The target was antibiotic biosynthesis monooxygenase from Proteus.

Target sequence: MIKVIAEDFIKSGSIETVLPLYQELVKASQQEALCISYDLFVDEKDPGHFIFIESWPNKEALDIHCNSEHFRRIIPMIKQYTKAESKITLVNSVFDKNID

Starting nanobody, numbered sequentially along the chain: EVQLVESGGGLVQPGRSLTLSCAASGFTVSDYIMTWYRQAPGKQRELVAFIKGERIFYADSVKGRFTISRDNAKNSIYLQMNSLRPEDTALYYCAAATSWRVWYEGGGNYWGQGTQVTVSS

Folding the sequences together gives this model.
Amino acid sequence: MIKVIAEDFIKSGSIETVLPLYQELVKASQQEALCISYDLFVDEKDPGHFIFIESWPNKEALDIHCNSEHFRRIIPMIKQYTKAESKITLVNSVFDKNID
Amino acid sequence: EVQLVESGGGLVQPGRSLTLSCAASGFTVSDYIMTWYRQAPGKQRELVAFIKGERIFYADSVKGRFTISRDNAKNSIYLQMNSLRPEDTALYYCAAATSWRVWYEGGGNYWGQGTQVTVSS
Repeated sequence: MIKVIAEDFIKSGSIETVLPLYQELVKASQQEALCISYDLFVDEKDPGHFIFIESWPNKEALDIHCNSEHFRRIIPMIKQYTKAESKITLVNSVFDKNID
Repeated sequence: EVQLVESGGGLVQPGRSLTLSCAASGFTVSDYIMTWYRQAPGKQRELVAFIKGERIFYADSVKGRFTISRDNAKNSIYLQMNSLRPEDTALYYCAAATSWRVWYEGGGNYWGQGTQVTVSS
């Protein structure tokens, strides 16, 4: 199992524009057969700092997600409203080896 | 060896047109996500347009004015820029990505050096 932390940095004037796009992306991603979890959060101190916390069984499932119709359509629409490049971090549990 | 070479930039008056070219060697453009980016001084890099297969995308700031195309015989992509505005002034880059994950994470595997477009009144 892999966990993904994906951070988007949205221009303050574009937050209302991206919210419905994010909502559609989250809903569609949660419906993927291989998606364990897919949730979007916002930084308490920065309303333009959006944080995905995702769980996938393996990298193949993540690649299928990135090749999905909803990803390929929606992510470019959001990307035009960013104020900085997205930051994607693939992480492993330090202590919980039974989740692999 | 892999290369991307942009050309066609220049200084133009507002309302005029330019065509940018990106010639690729070392790979086949039709197999890649081919993207135009631009960056103005002191600004972040901005997505302009991409083409992959029959899928084309334009940023809202350029939609209706810019057209991306691909010529497989010349292994090249193009950006036709019409009705140019001062805010289109930037260094324009082409990039190639092997997958949508690479495209999202960093924009591409391969990058050109860019061609300068300056729109001055």

All structures and effects on binding here are computed estimates, and none was measured.

## Round 1: A59V

After the binder change A59V, the predicted interface was more stable. In CDR2, alanine had only grazed target Q80, whereas valine rested against it. The larger, branched side chain may have filled a small gap. V59 entered the baseline.

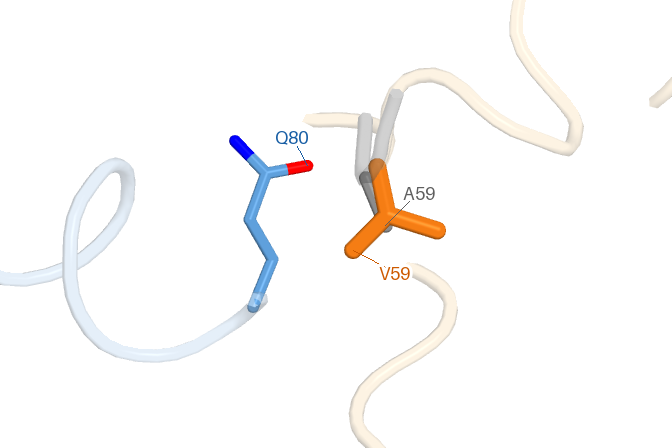
A59V beside target Q80, with the old side chain in gray, the new one in orange and the target in blue. Throughout, dashed lines are the polar contacts of just the one model drawn; only those that persist from model to model count as bonds in the text.

## Round 2: Y104F

The Y104F variant showed reduced predicted binding. In CDR3, Y104 had lain against target F71, I75, S86 and I88, with a hydrogen bond to D8 and a backbone hydrogen bond to K79. Phenylalanine kept the hydrophobic contacts but lost S86 and the hydrogen bonds. Since the side chains differ only by a hydroxyl, that group probably helped anchor the ring. Y104 stayed.

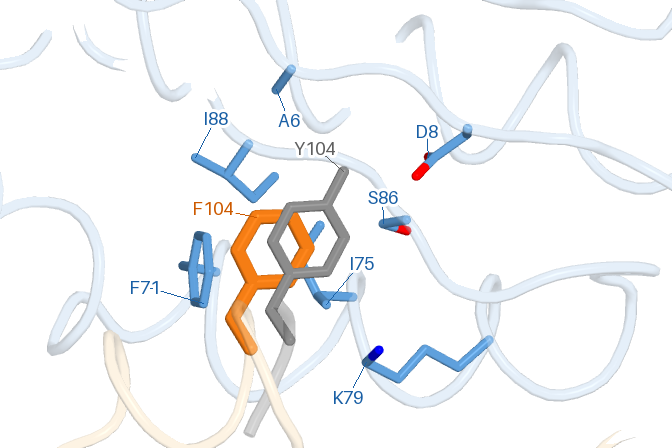
Y104F among target D8, F71, I75, K79, S86 and I88.

## Round 3: R55M

With R55M, the binder was predicted to hold the target more firmly. The CDR2 arginine had hydrogen-bonded to the backbone of target R72, and methionine packed against that residue instead. A neutral, flexible chain may have suited this spot better than another positive charge. M55 joined V59 in the baseline.

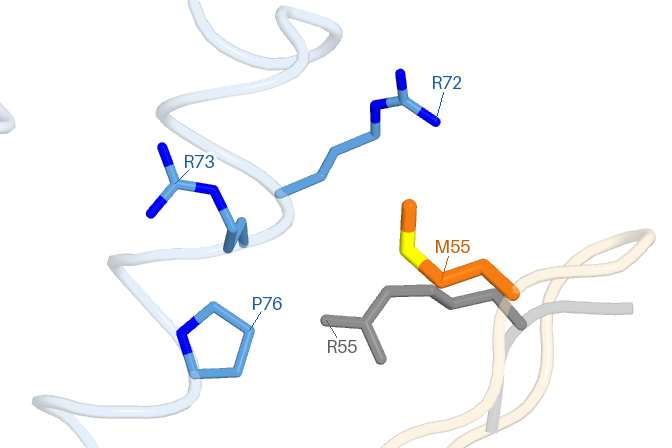
R55M near target R72, R73 and P76.

## Round 4: W100D

With W100D, predicted affinity fell sharply. The CDR3 tryptophan had covered target C66, N67, F71 and R72, a helical patch that a small, charged aspartate probably could not span. The variant could not be placed reliably on the target, so its contacts were unknown. W100 was retained.

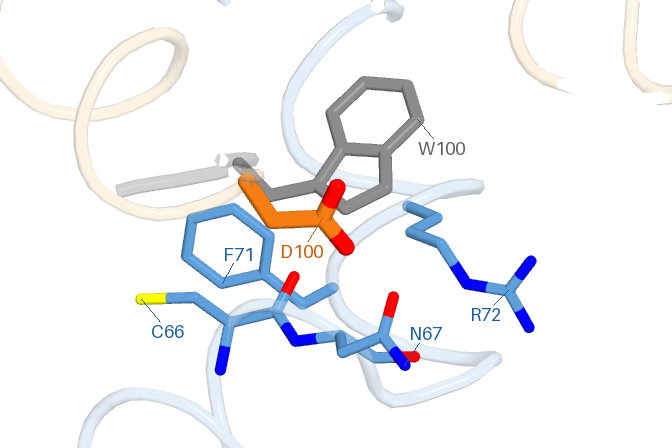
W100D laid onto the earlier design's pose, with target C66, N67, F71 and R72.

## Round 5: F57M

F57M yielded a binder expected to grip the target about as firmly as the baseline. In CDR2, F57 had touched target P76 and M77, while methionine reached only P76. Elsewhere, binder Y104 gained packing against target D8, and binder E105 gained a hydrogen bond to the backbone of target I88, perhaps offsetting the loss. The change was not kept.

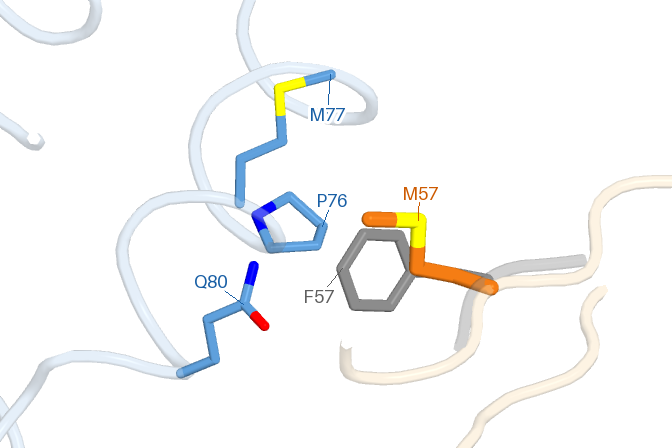
F57M beside target P76, M77 and Q80.

## Round 6: N109D

In the N109D variant, modelled recognition of the target was better. Neither residue at this CDR3 position made lasting contact with the target. However, binder R101 now touched target I88, binder Y104 packed against target D8, and binder E105 hydrogen-bonded to the target I88 backbone.

An indirect effect on the loop was plausible, although the Y104 and E105 contacts had also appeared in round 5 without a net benefit. D109 joined M55 and V59 in the baseline.

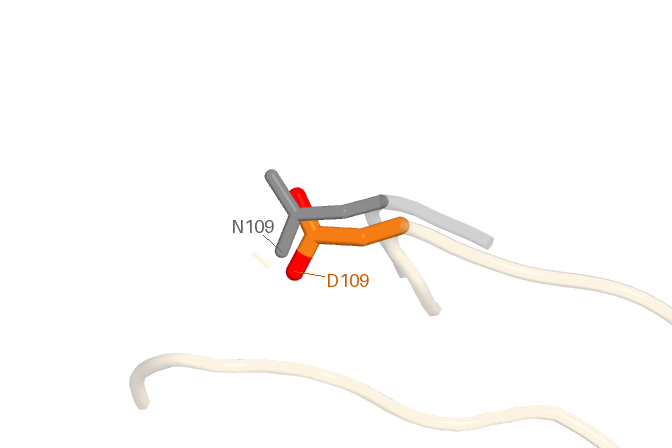
N109D, with no target residue close enough to be drawn.

## Round 7: F57L

After F57L, the predicted interface was far less stable. Leucine kept target P76 and lost M77, just as the tolerated methionine had, so the contacts did not explain the size of the drop. Its branched shape may have fitted the helix surface less well than a flat ring or a flexible chain. F57 stayed.

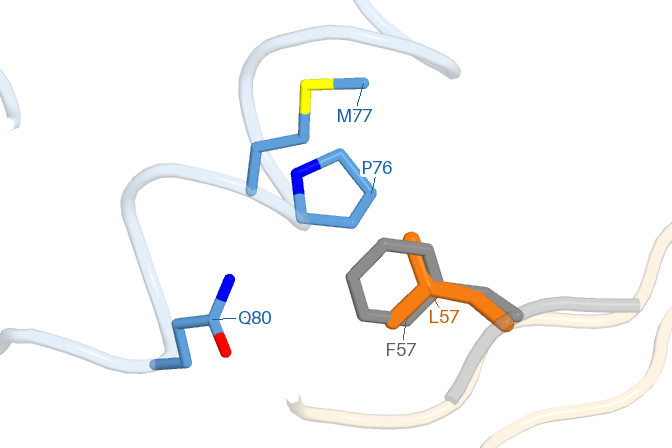
F57L beside target P76, M77 and Q80.

## Round 8: F50M

The F50M variant showed essentially unchanged predicted binding. The CDR2 ring had rested on target P76, which methionine only brushed, and binder Y104 gained contact with target A6. An aromatic ring seemed dispensable here when the replacement was also nonpolar. The baseline kept F50.

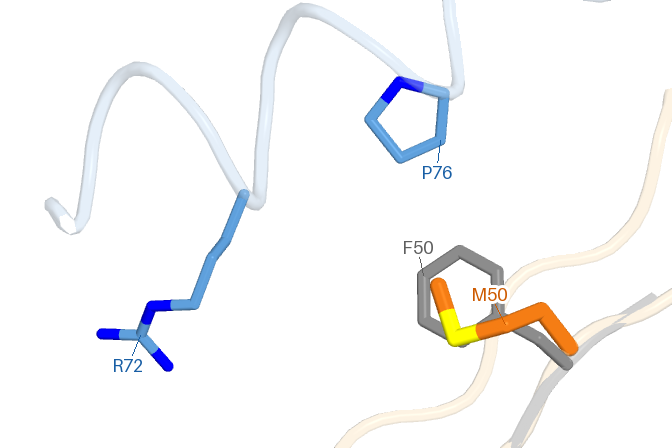
F50M near target R72 and P76.

## Round 9: Y104N

With Y104N, the binder was predicted to hold the target less firmly. Asparagine touched target F71 and hydrogen-bonded to K79, but lost D8, I75, S86 and I88. It was probably too short to span the site that tyrosine filled.

Other contacts shifted too: binder L47 moved from target K79 to P76, while binder W100 and R101 lost target F71 and I88, respectively. The change was dropped.

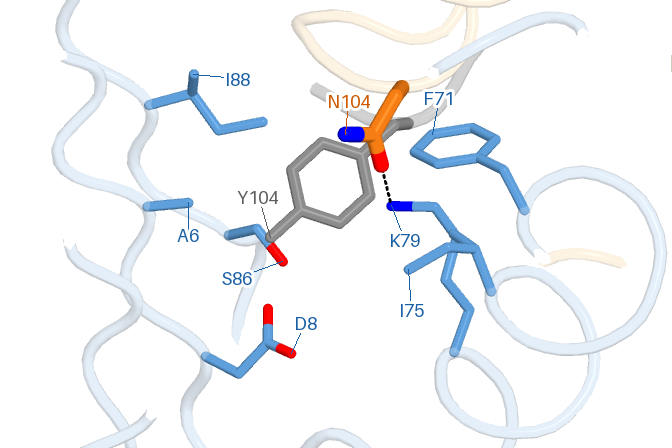
Y104N among target D8, F71, I75, K79, S86 and I88.

## Round 10: Y104R

With Y104R, computed affinity fell steeply. Arginine formed a salt bridge with target D8 and still lay against F71, I75 and I88, but lost S86 and the backbone hydrogen bond to K79. Binder R101 also lost its contact with target I88, and binder E105 its hydrogen bond there. The salt bridge may not have repaid the cost of placing a charge among hydrophobic residues. Y104 stayed.

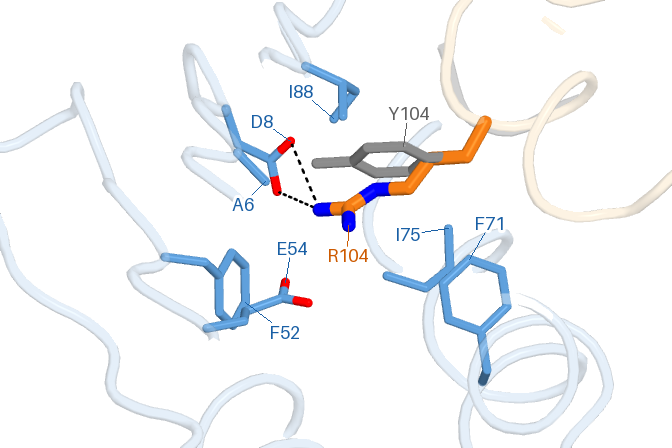
Y104R among target D8, F52, E54, F71, I75 and I88.

## Round 11: R101L

R101L yielded a binder with about the same predicted grip as the baseline. In CDR3, R101 had packed against target L62, C66 and I88 and formed a salt bridge with D63. Leucine kept only C66 and I88, while binder Y104 gained target A6. Nonpolar packing therefore seemed able to serve here without the charge pair. The baseline kept R101.

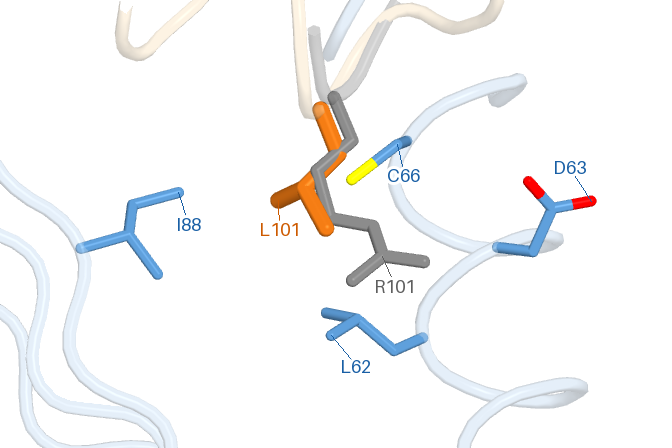
R101L beside target L62, D63, C66 and I88.

## Round 12: E105F

In the E105F variant, predicted recognition was poorer. The CDR3 glutamate had lain along target K87 and I88, hydrogen-bonding to the I88 backbone. Phenylalanine touched target L62, I88 and L90 but lacked that bond. Binder Y104 also lost its hydrogen bond to target D8, and binder W100 and R101 lost target F71 and I88, respectively. The bulky ring may have made its new contacts by displacing the loop. E105 was retained.

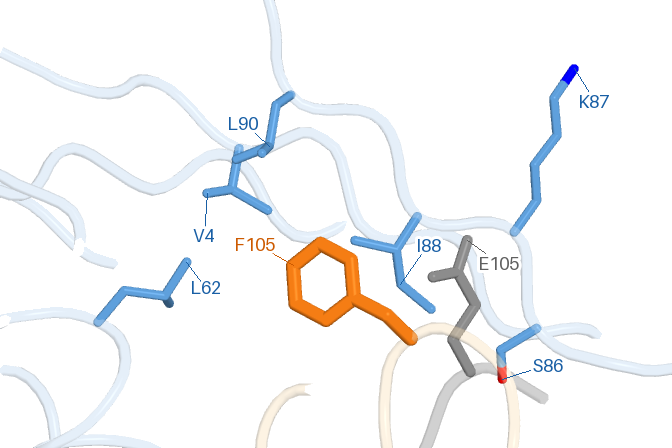
E105F near target L62, K87, I88 and L90.

## Round 13: Y104H

After Y104H, the modelled interface was less stable. Histidine kept target F71 and I88 but lost D8, I75, K79 and S86, and binder L47, W100 and R101 also gave up packing. Although aromatic and polar, the smaller ring probably lacked the reach to bond with target D8. The baseline was unchanged.

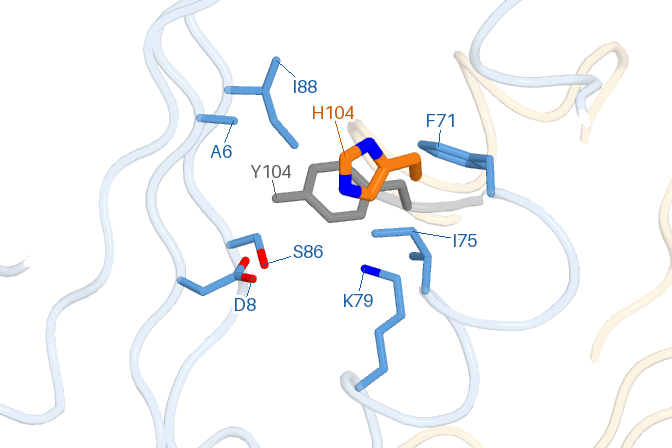
Y104H among target D8, F71, I75, K79, S86 and I88.

## Round 14: W100N

The W100N variant showed greatly reduced predicted binding. As with aspartate, no dependable arrangement on the target emerged. Because asparagine is neutral, charge alone could not account for both results. The likelier shared cause was loss of the broad indole surface against target C66, N67, F71 and R72. W100 stayed.

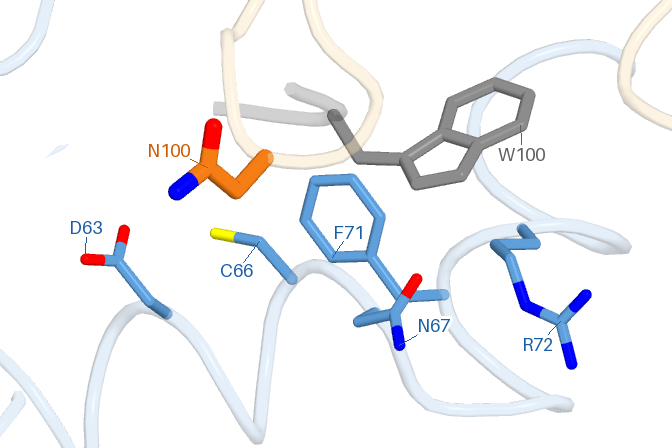
W100N laid onto the earlier design's pose, with target D63, C66, N67, F71 and R72.

## Round 15: V59A

With V59A, the binder was expected to hold the target about as firmly as before. Restoring alanine reduced the packing against target Q80 to a glancing touch, and binder R101 came near the like-charged target K59. These contacts did not explain why reversing round 1 had no clear cost. Valine's benefit may have been marginal or dependent on the rest of the sequence. V59 remained in the baseline.

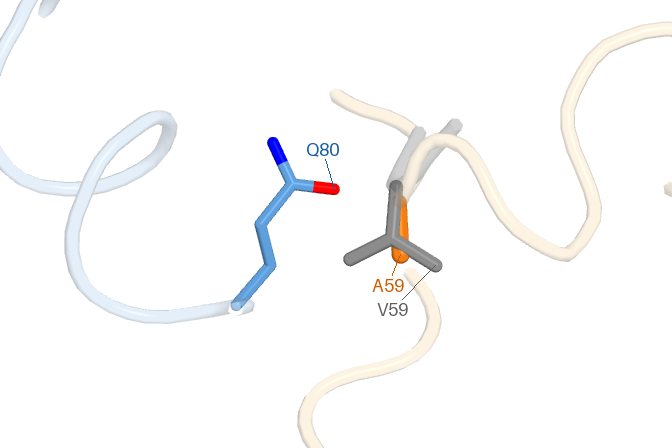
V59A beside target Q80.

## Round 16: R101N

With R101N, predicted affinity dropped far below the baseline. Asparagine hydrogen-bonded to target D63 in place of the salt bridge and kept C66, but lost L62 and I88. Since leucine had been tolerated without any bond to D63, the position seemed to depend more on nonpolar bulk reaching target I88. R101 was retained.

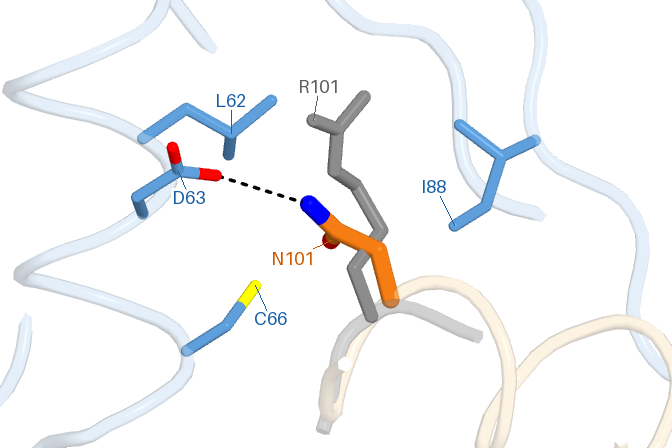
R101N beside target L62, D63, C66 and I88.

## Round 17: F57H

F57H yielded a binder predicted to grip less firmly than the baseline. Histidine kept target P76 and lost M77, and its polar ring may have been a poor match for this nonpolar patch. Methionine, leucine and histidine all had the same contact pattern with different outcomes, so losing M77 could not be the whole explanation. F57 stayed.

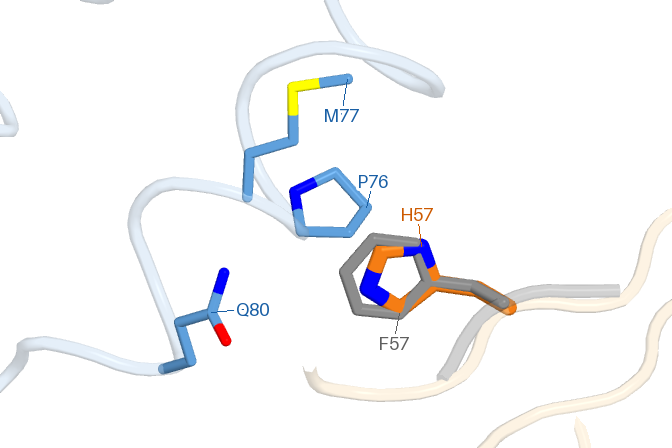
F57H beside target P76, M77 and Q80.

## Round 18: G106P

In the G106P variant, computed recognition was much poorer. The CDR3 glycine had only skimmed target E85, yet the proline variant had no reliable placement on the target. Proline restricts the backbone and removes its amide hydrogen, which may have disrupted the loop carrying binder Y104 and E105. The change was dropped.

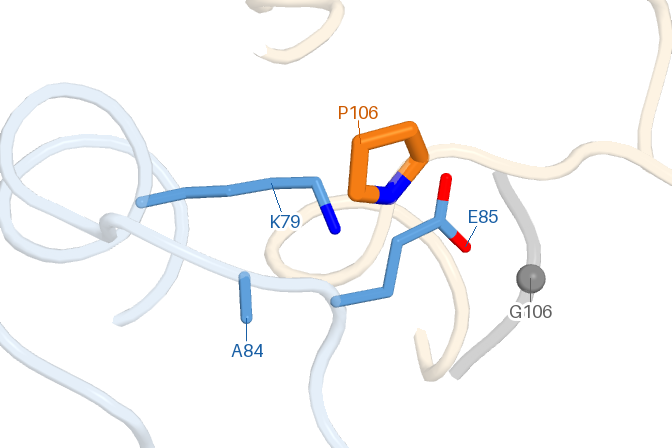
G106P laid onto the earlier design's pose, with target K79, A84 and E85.

## Round 19: F50K

After F50K, the predicted interface was far less stable. F50 had rested on target P76, while the variant's position was too uncertain to assign contacts. Given that methionine had been tolerated, burying lysine's charge was a likelier cause than losing the ring. F50 stayed.

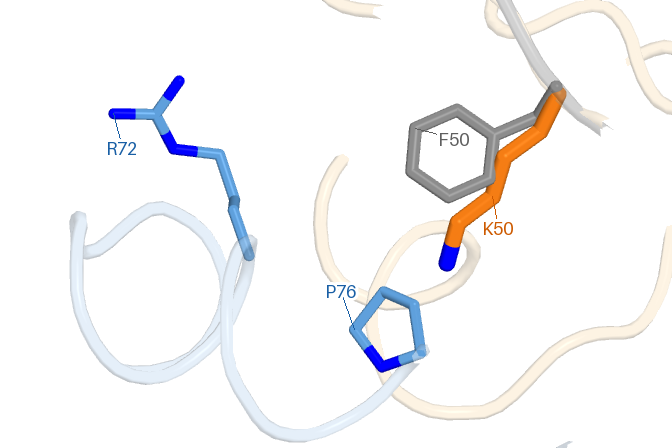
F50K laid onto the earlier design's pose, with target R72 and P76.

## The resulting design

The best design carried R55M, A59V and N109D. It was predicted to bind far better than the starting nanobody, and its interface was modelled with confidence.

Final sequence: EVQLVESGGGLVQPGRSLTLSCAASGFTVSDYIMTWYRQAPGKQRELVAFIKGEMIFYVDSVKGRFTISRDNAKNSIYLQMNSLRPEDTALYYCAAATSWRVWYEGGGDYWGQGTQVTVSS

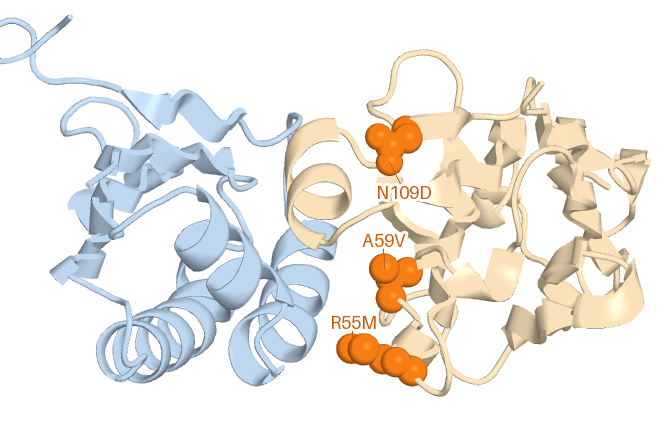
The whole final complex, with the target in pale blue, the binder in pale orange and the side chains changed by R55M, A59V and N109D as orange spheres.

## What the predictions favored

In CDR3, the predictions favored a broad aromatic side chain at binder W100 against target C66, N67, F71 and R72. Position 104 did best with tyrosine, whose ring met target F71, I75 and I88 while its hydroxyl could reach D8. Binder position 101 accepted arginine or leucine, apparently for their nonpolar bulk. E105, bonded to the target I88 backbone, was preferred to phenylalanine, and binder D109 seemed to help indirectly.

In CDR2, they favored nonpolar side chains along the target's helical surface: methionine at binder position 55 against target R72, and phenylalanine or methionine at 50 and 57 near target P76. Support for binder V59 against target Q80 was mixed. Binder R45 paired with target E85, binder D60 bonded to target Q80 and Y81, and binder L47 and W103 rested on target K79, but these binder positions went untested.

The predictions argued against small polar residues at binder positions 100 and 101, lysine at 50, leucine or histidine at 57, proline at 106, and every replacement tried at 104. A new salt bridge or added hydrophobic contact did not help when it came with losses elsewhere in CDR3.